A nanobody against the PUA domain of a tRNA pseudouridine synthase

The starting design is a 116-residue nanobody modelled against the PUA domain of probable tRNA pseudouridine synthase B from Methanosarcina mazei. Every structure and every effect on binding here is a computational call, and nothing is measured. Numbering is sequential along each chain.

Target: LPKIILRDSAVDAICSGASLAVPGITGLDSNLAEGELTGLFTLKGELVALAKAKMTTEEILKASAGIAASPIRVLM

Starting binder: EVQLVESGGGLVQPGRSLTLSCAASGFTSEIQAMGWYRQAPGKQRELVAAILGELTYYADSVKGRFTISRDNAKNSIYLQMNSLRPEDTALYYCAARTYTEAYQYWGQGTQVTVSS

The binder sits across a target helix and a neighbouring strand. Its Ala50, Leu52, Leu55 and Tyr57, all in CDR2, gather around target Leu61 on the helix, while framework Leu47 rests against target Lys62. Gln32 in CDR1 and Arg97 in CDR3 hydrogen-bond to the target backbone, and CDR3 Tyr99 lies against target Arg7 and Thr26. Each trial is compared with the parent, the best design so far.

Trial 1. Checked L52I+G53A in silico; it looks like a large downgrade. In the parent, Leu52 bridges target Thr26, Gly27 and Leu61, and Gly53 grazes Thr26. The variant has no reliable pose. A branch nearer the backbone or an added methyl may crowd the strand, but the two effects cannot be separated.

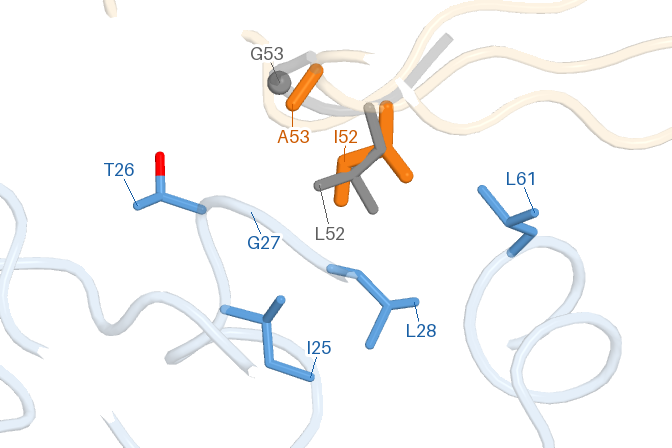
L52I+G53A near target Thr26, Gly27 and Leu61, with old side chains in gray, new ones in orange and target residues in blue. In every panel, a dashed line is a polar contact in that particular model; only those that persist from model to model count as bonds in the text.

Trial 2. For Q32R+R97T+A102D, the computed binding call is much improved. Binder Gln32 bonds to the backbone of target Val22 and Ile25; Arg32 lies against Val22 and Pro23 and bonds to the backbone of Ile25, Ile60 and Ala63. It thus takes over the Ile60 and Ala63 bonds from binder Arg97, whose replacement only brushes the target. Binder Asp102 skims target Ser64 and Ala65, and framework Tyr37 gains contact with target Lys62. One arginine tying both sides of the site together may explain the gain, though no swap is isolated. All three carry forward.

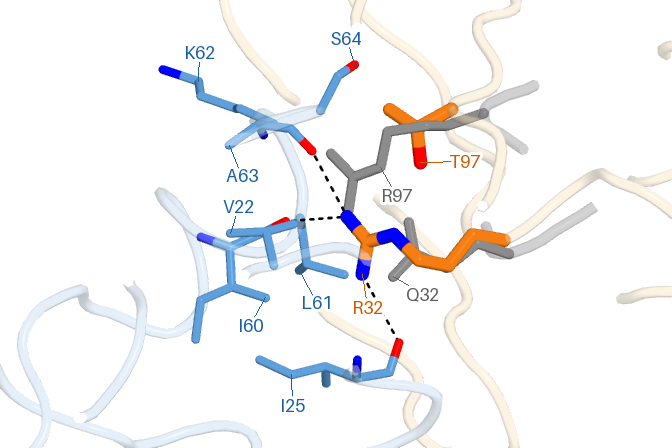
R97T and Q32R among target Val22, Ile25 and Ile60 to Ser64.

Trial 3. Under A50F+Y57T, predicted affinity moves sharply downward. Both binder positions touch target Leu61 in the parent, and Tyr57 also hydrogen-bonds to target Glu58. The variant cannot be placed with confidence. Phenylalanine may overfill a small space while threonine falls short of the helix.

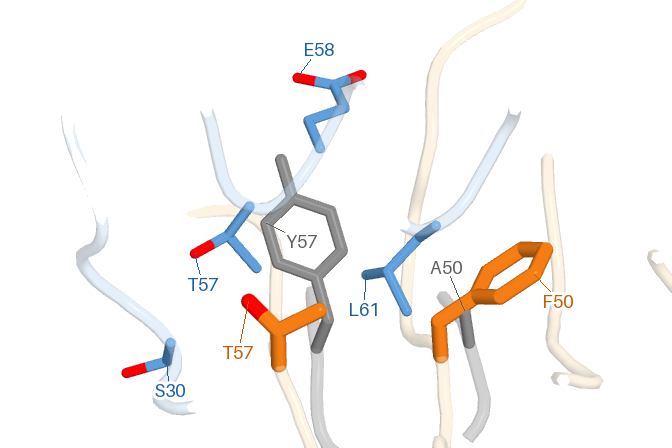
A50F+Y57T beside target Glu58 and Leu61.

Trial 4. The Y99Q variant loses much of its predicted affinity. Binder Tyr99 covers target Arg7 and Thr26 and hydrogen-bonds to the latter; with glutamine, no dependable pose emerges. Glutamine can still form hydrogen bonds, which suggests that the broad aromatic face matters here.

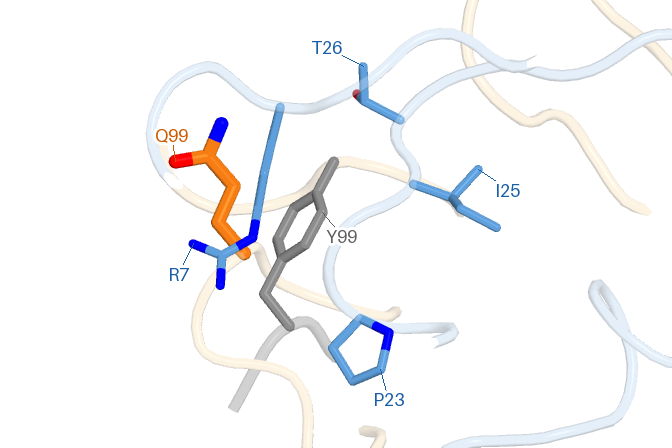
Y99Q beside target Arg7 and Thr26.

Trial 5. Mutant G53L+Q104W; modelled binding is greatly diminished. The parent's Gly53 sits close to target Thr26, and its CDR3 Gln104 bonds to the backbone of target Lys62. Placement becomes uncertain, perhaps from bulk at the glycine position, loss of that bond, or both.

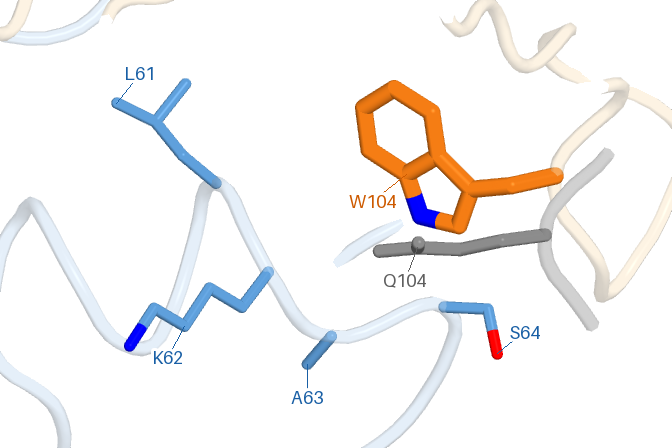
Q104W near target Leu61 to Ser64.

Trial 6. Checked R32Y+G53N+Y99E in silico; it looks like a severe downgrade. The binder gives up the backbone bonds of Arg32, the flexibility of Gly53 and the ring of Tyr99 together, and finds no convincing pose. Any of these could contribute.

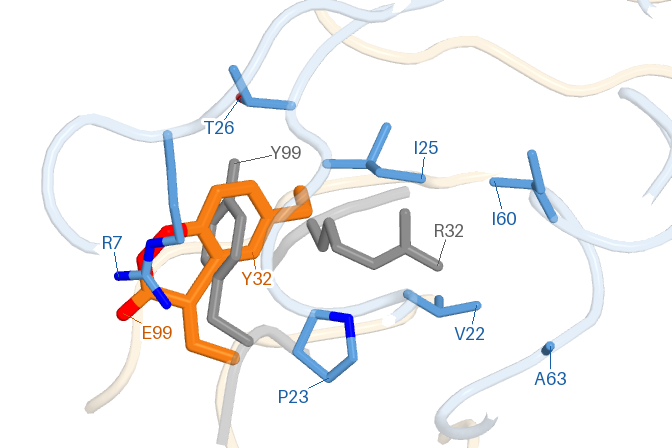
R32Y and Y99E laid onto the parent's pose, near target Arg7, Ile25, Thr26 and Ile60.

Trial 7. For A50Y, the computed binding call is much weakened. Binder Ala50 meets target Leu61 with just a methyl group, and tyrosine leaves the pose unresolved. This single swap supports the reading of trial 3 that an aromatic ring does not fit here.

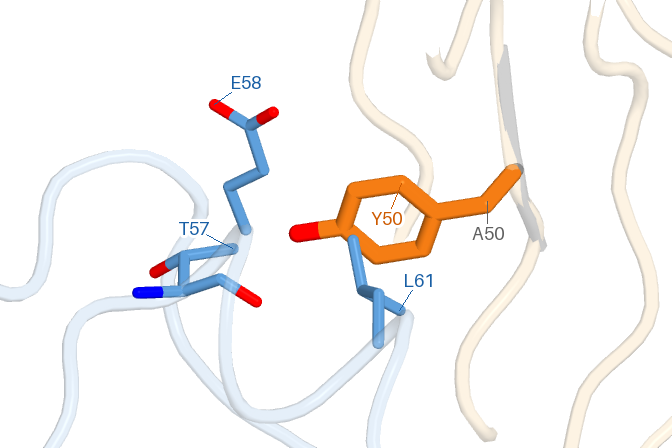
A50Y laid onto the parent's pose, beside target Thr57, Glu58 and Leu61.

Trial 8. Under Y99E, predicted affinity drops steeply. Glutamate might in principle pair with target Arg7, but no trustworthy pose forms. As with glutamine, a flexible polar chain seems a poor substitute for a ring lying against target Arg7 and Thr26.

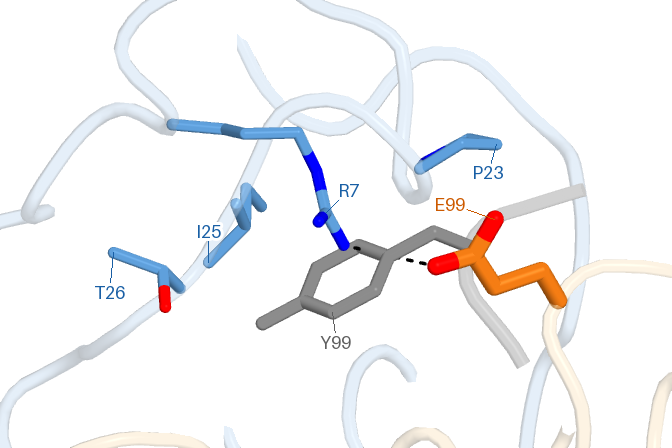
Y99E beside target Arg7 and Thr26.

Trial 9. The R32D variant suffers a large loss of predicted affinity. Binder Arg32 donates hydrogen bonds to the backbone of target Ile25, Ile60 and Ala63. Aspartate is short, negative and unable to donate to carbonyl oxygens, which probably explains why the variant has no settled pose.

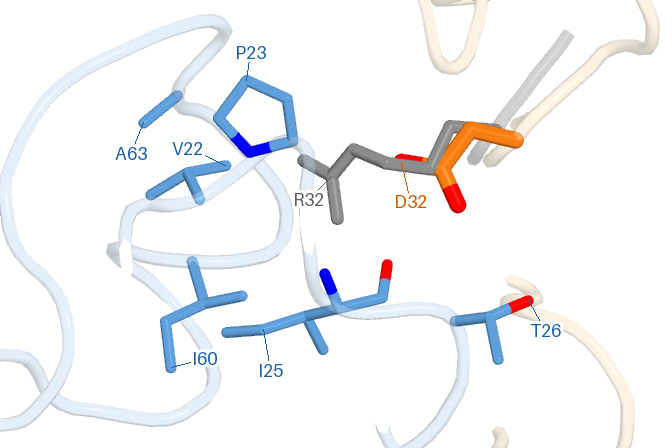
R32D laid onto the parent's pose, near target Ile25, Ile60 and Ala63.

Trial 10. Mutant R32N+Q104R; modelled binding is sharply diminished, with no reliable placement. Asparagine can donate hydrogen bonds but probably cannot span target Ile25 and Ala63 as arginine does. The second swap may also disturb the bond from binder Gln104 to target Lys62.

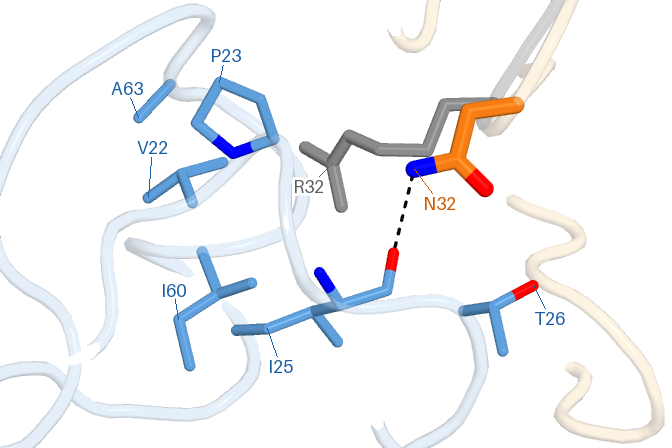
R32N near target Ile25, Ile60 and Ala63.

Trial 11. Checked D102P+Q104K in silico; it looks like a major downgrade. In the parent, Asp102 lightly touches target Ser64 and Ala65, and Gln104 bonds to target Lys62. The variant's pose is uncertain. Proline may distort CDR3, or lysine may fail to replace the amide.

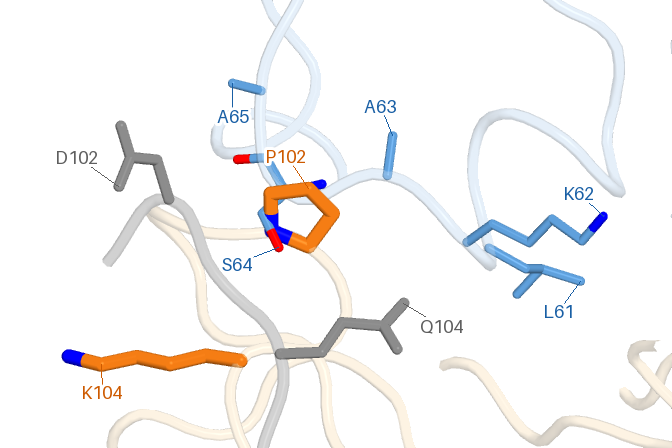
D102P+Q104K laid onto the parent's pose, along target Leu61 to Ala65.

Trial 12. For Y103R, the computed binding call is improved. This CDR3 position keeps its backbone hydrogen bond to target Ser64, and the gains appear nearby: binder Thr97 now rests against Ser64, and binder Asp102 hydrogen-bonds to it. Arginine may therefore help indirectly, by changing how the loop sits. The swap carries forward.

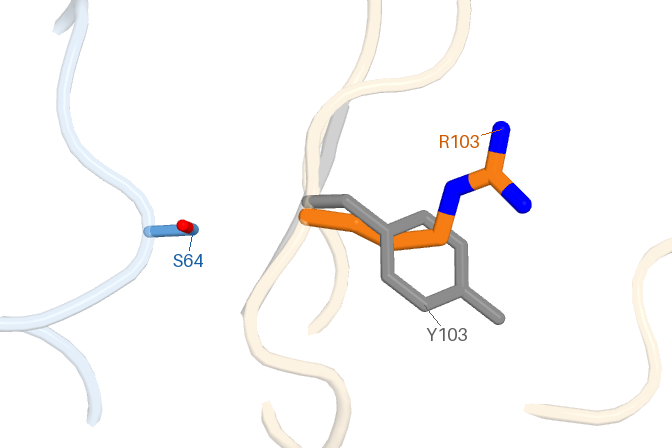
Y103R beside target Ser64.

Trial 13. Under E30Y+Y57H, predicted affinity moves downward. Binder Tyr57 touches target Thr57, Glu58 and Leu61 and bonds to Glu58, whereas histidine keeps only Leu61. In CDR1, Tyr30 loses the faint contact Glu30 makes with target Arg7. Binder Leu47 picks up target Glu58, apparently too little to compensate.

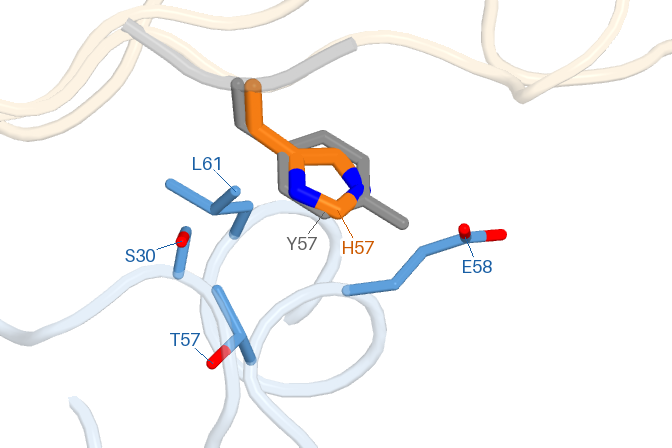
Y57H near target Thr57, Glu58 and Leu61.

Trial 14. The R32Y+Y57F variant loses predicted affinity heavily and has no credible pose. Phenylalanine lacks the hydroxyl for bonding to target Glu58, and tyrosine cannot match arginine's array of donors. Trial 9 makes the loss of binder Arg32 the likelier cause, but Y57F is not tested alone.

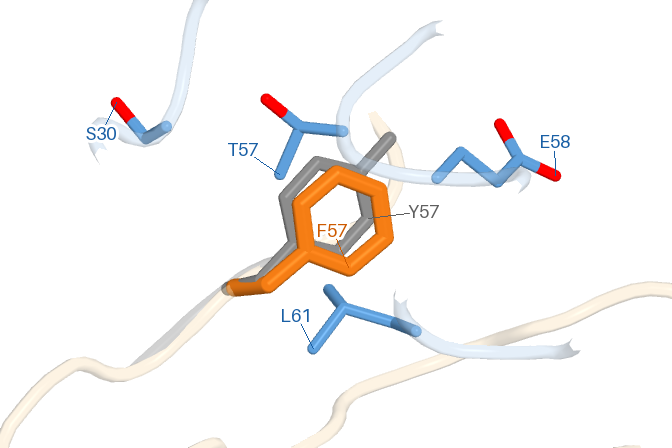
Y57F laid onto the parent's pose, near target Glu58 and Leu61.

Trial 15. Mutant Y57L+Y99A; modelled binding is strongly diminished, and the pose shifts. Binder Leu57 leaves the helix for target Leu28 and Ser30, while binder Ala99 loses target Arg7 and Thr26 and merely grazes Ser64. The binder's Arg32 loses its bond to target Ile25, and its Tyr37 and Leu47 leave target Lys62. Despite fresh contacts from binder Leu47 and Leu55, the result suggests that one or both tyrosines hold the orientation.

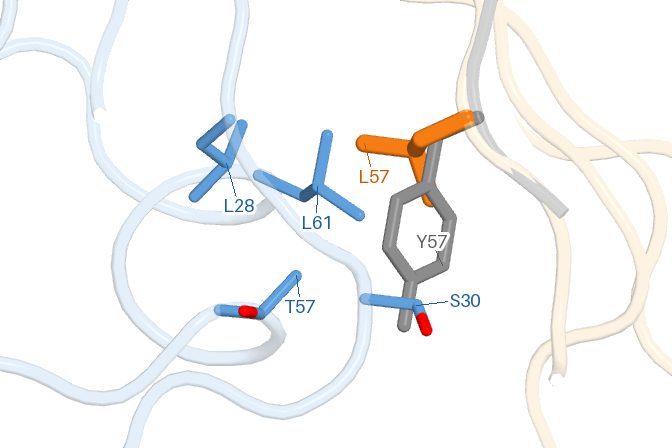
Y57L with the old binder laid onto the new pose, near target Leu28, Ser30 and Leu61.

Trial 16. Checked T97R+R103L in silico; it looks like a large downgrade. Both binder positions contact target Ser64 in the parent, and the variant has no dependable pose. A restored Arg97 may compete with binder Arg32 for the same backbone oxygens, or leucine may undo the benefit of binder Arg103.

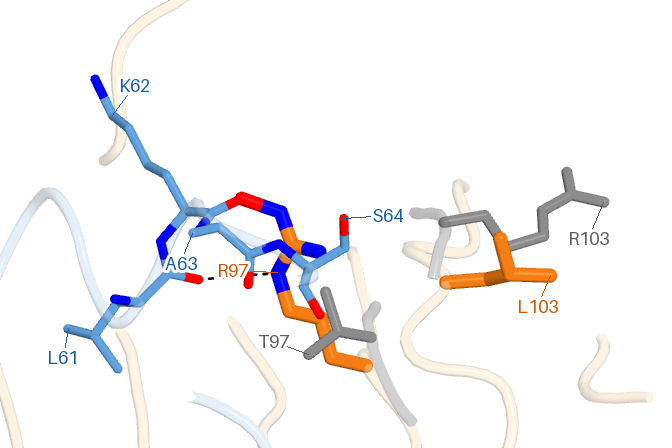
T97R+R103L along target Leu61 to Ser64.

Trial 17. For L55R+D102K, the computed binding call is about unchanged. Binder Arg55 keeps leucine's contact with target Leu28 and trades Ser30 and Leu61 for a bond to the Leu28 backbone and a salt bridge with Asp29. Binder Lys102 loses the bond to target Ser64. Elsewhere, binder Glu30 pairs with target Arg7, and binder Tyr57 moves its hydrogen bond from target Glu58 to Leu28. Gains and losses seem to cancel, and the parent stays.

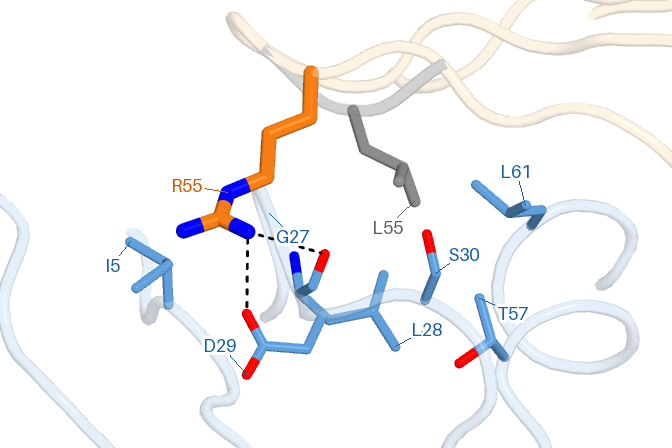
L55R near target Leu28, Asp29, Ser30 and Leu61.

Trial 18. Under A33V+T56R, predicted affinity moves upward. In CDR1, Ala33 hardly reaches target Leu61, whereas valine sits against it and binder Ala50 loses that contact. Position 56 in CDR2 has no steady target contact before or after. Better hydrophobic filling is a plausible cause, though an indirect effect of the arginine remains possible. Both swaps carry forward.

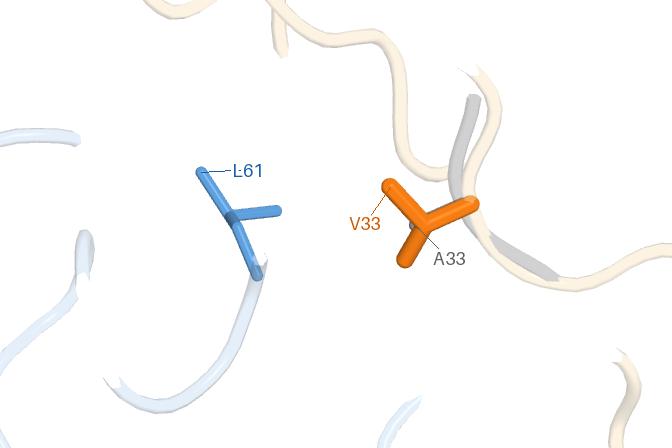
A33V beside target Leu61.

Trial 19. The V33I+D102Q variant loses predicted affinity. Binder Ile33 still touches target Leu61. Binder Gln102 replaces aspartate's bond to target Ser64 with a backbone one and leans on Pro23 and Ala65, while binder Ala50 and Leu52 gain contact with target Leu61 and Leu28, respectively. These contacts do not readily explain the decline.

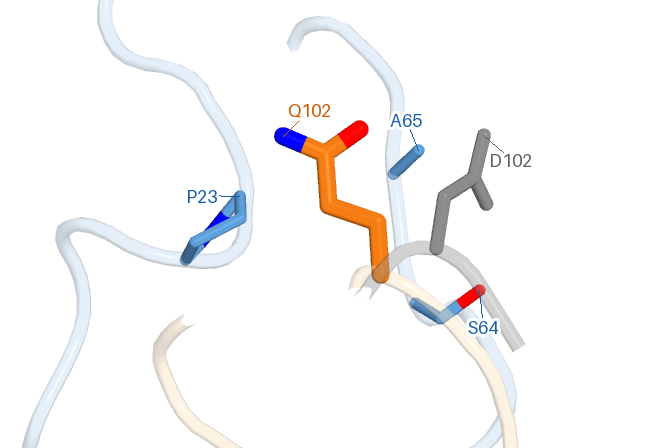
D102Q near target Pro23, Ser64 and Ala65.

The best design comes from trial 18. It carries Q32R+A33V+T56R+R97T+A102D+Y103R, has a confidently modelled interface and is predicted to bind far better than the start.

Final binder: EVQLVESGGGLVQPGRSLTLSCAASGFTSEIRVMGWYRQAPGKQRELVAAILGELRYYADSVKGRFTISRDNAKNSIYLQMNSLRPEDTALYYCAATTYTEDRQYWGQGTQVTVSS

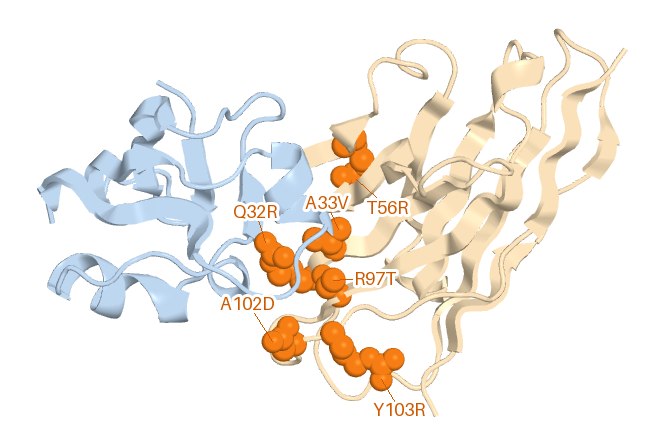
The final complex, with the target in pale blue, the binder in pale orange and side chains that differ from the start as orange spheres.

Against this target, the predictions favor a hydrophobic rim around target Leu61, built from binder Val33, Leu52, Leu55 and Tyr57, with framework Tyr37 and Leu47 against target Lys62. They favor a long hydrogen-bond donor at binder position 32, where arginine bonds to the backbone of target Val22 and Ile25 in the final model, accompanied by the smaller threonine at binder position 97. They also favor binder Tyr99 over target Arg7 and Thr26, and binder Asp102 and Arg103 alongside target Ser64. Binder position 55 appears to tolerate arginine, at least together with D102K.

The clearest things to avoid in the binder are an aromatic ring at 50, aspartate at 32, and glutamine or glutamate at 99. Replacing its Gly53, Tyr57 or Gln104 also goes with weaker predicted binding, although those positions are only ever changed along with others.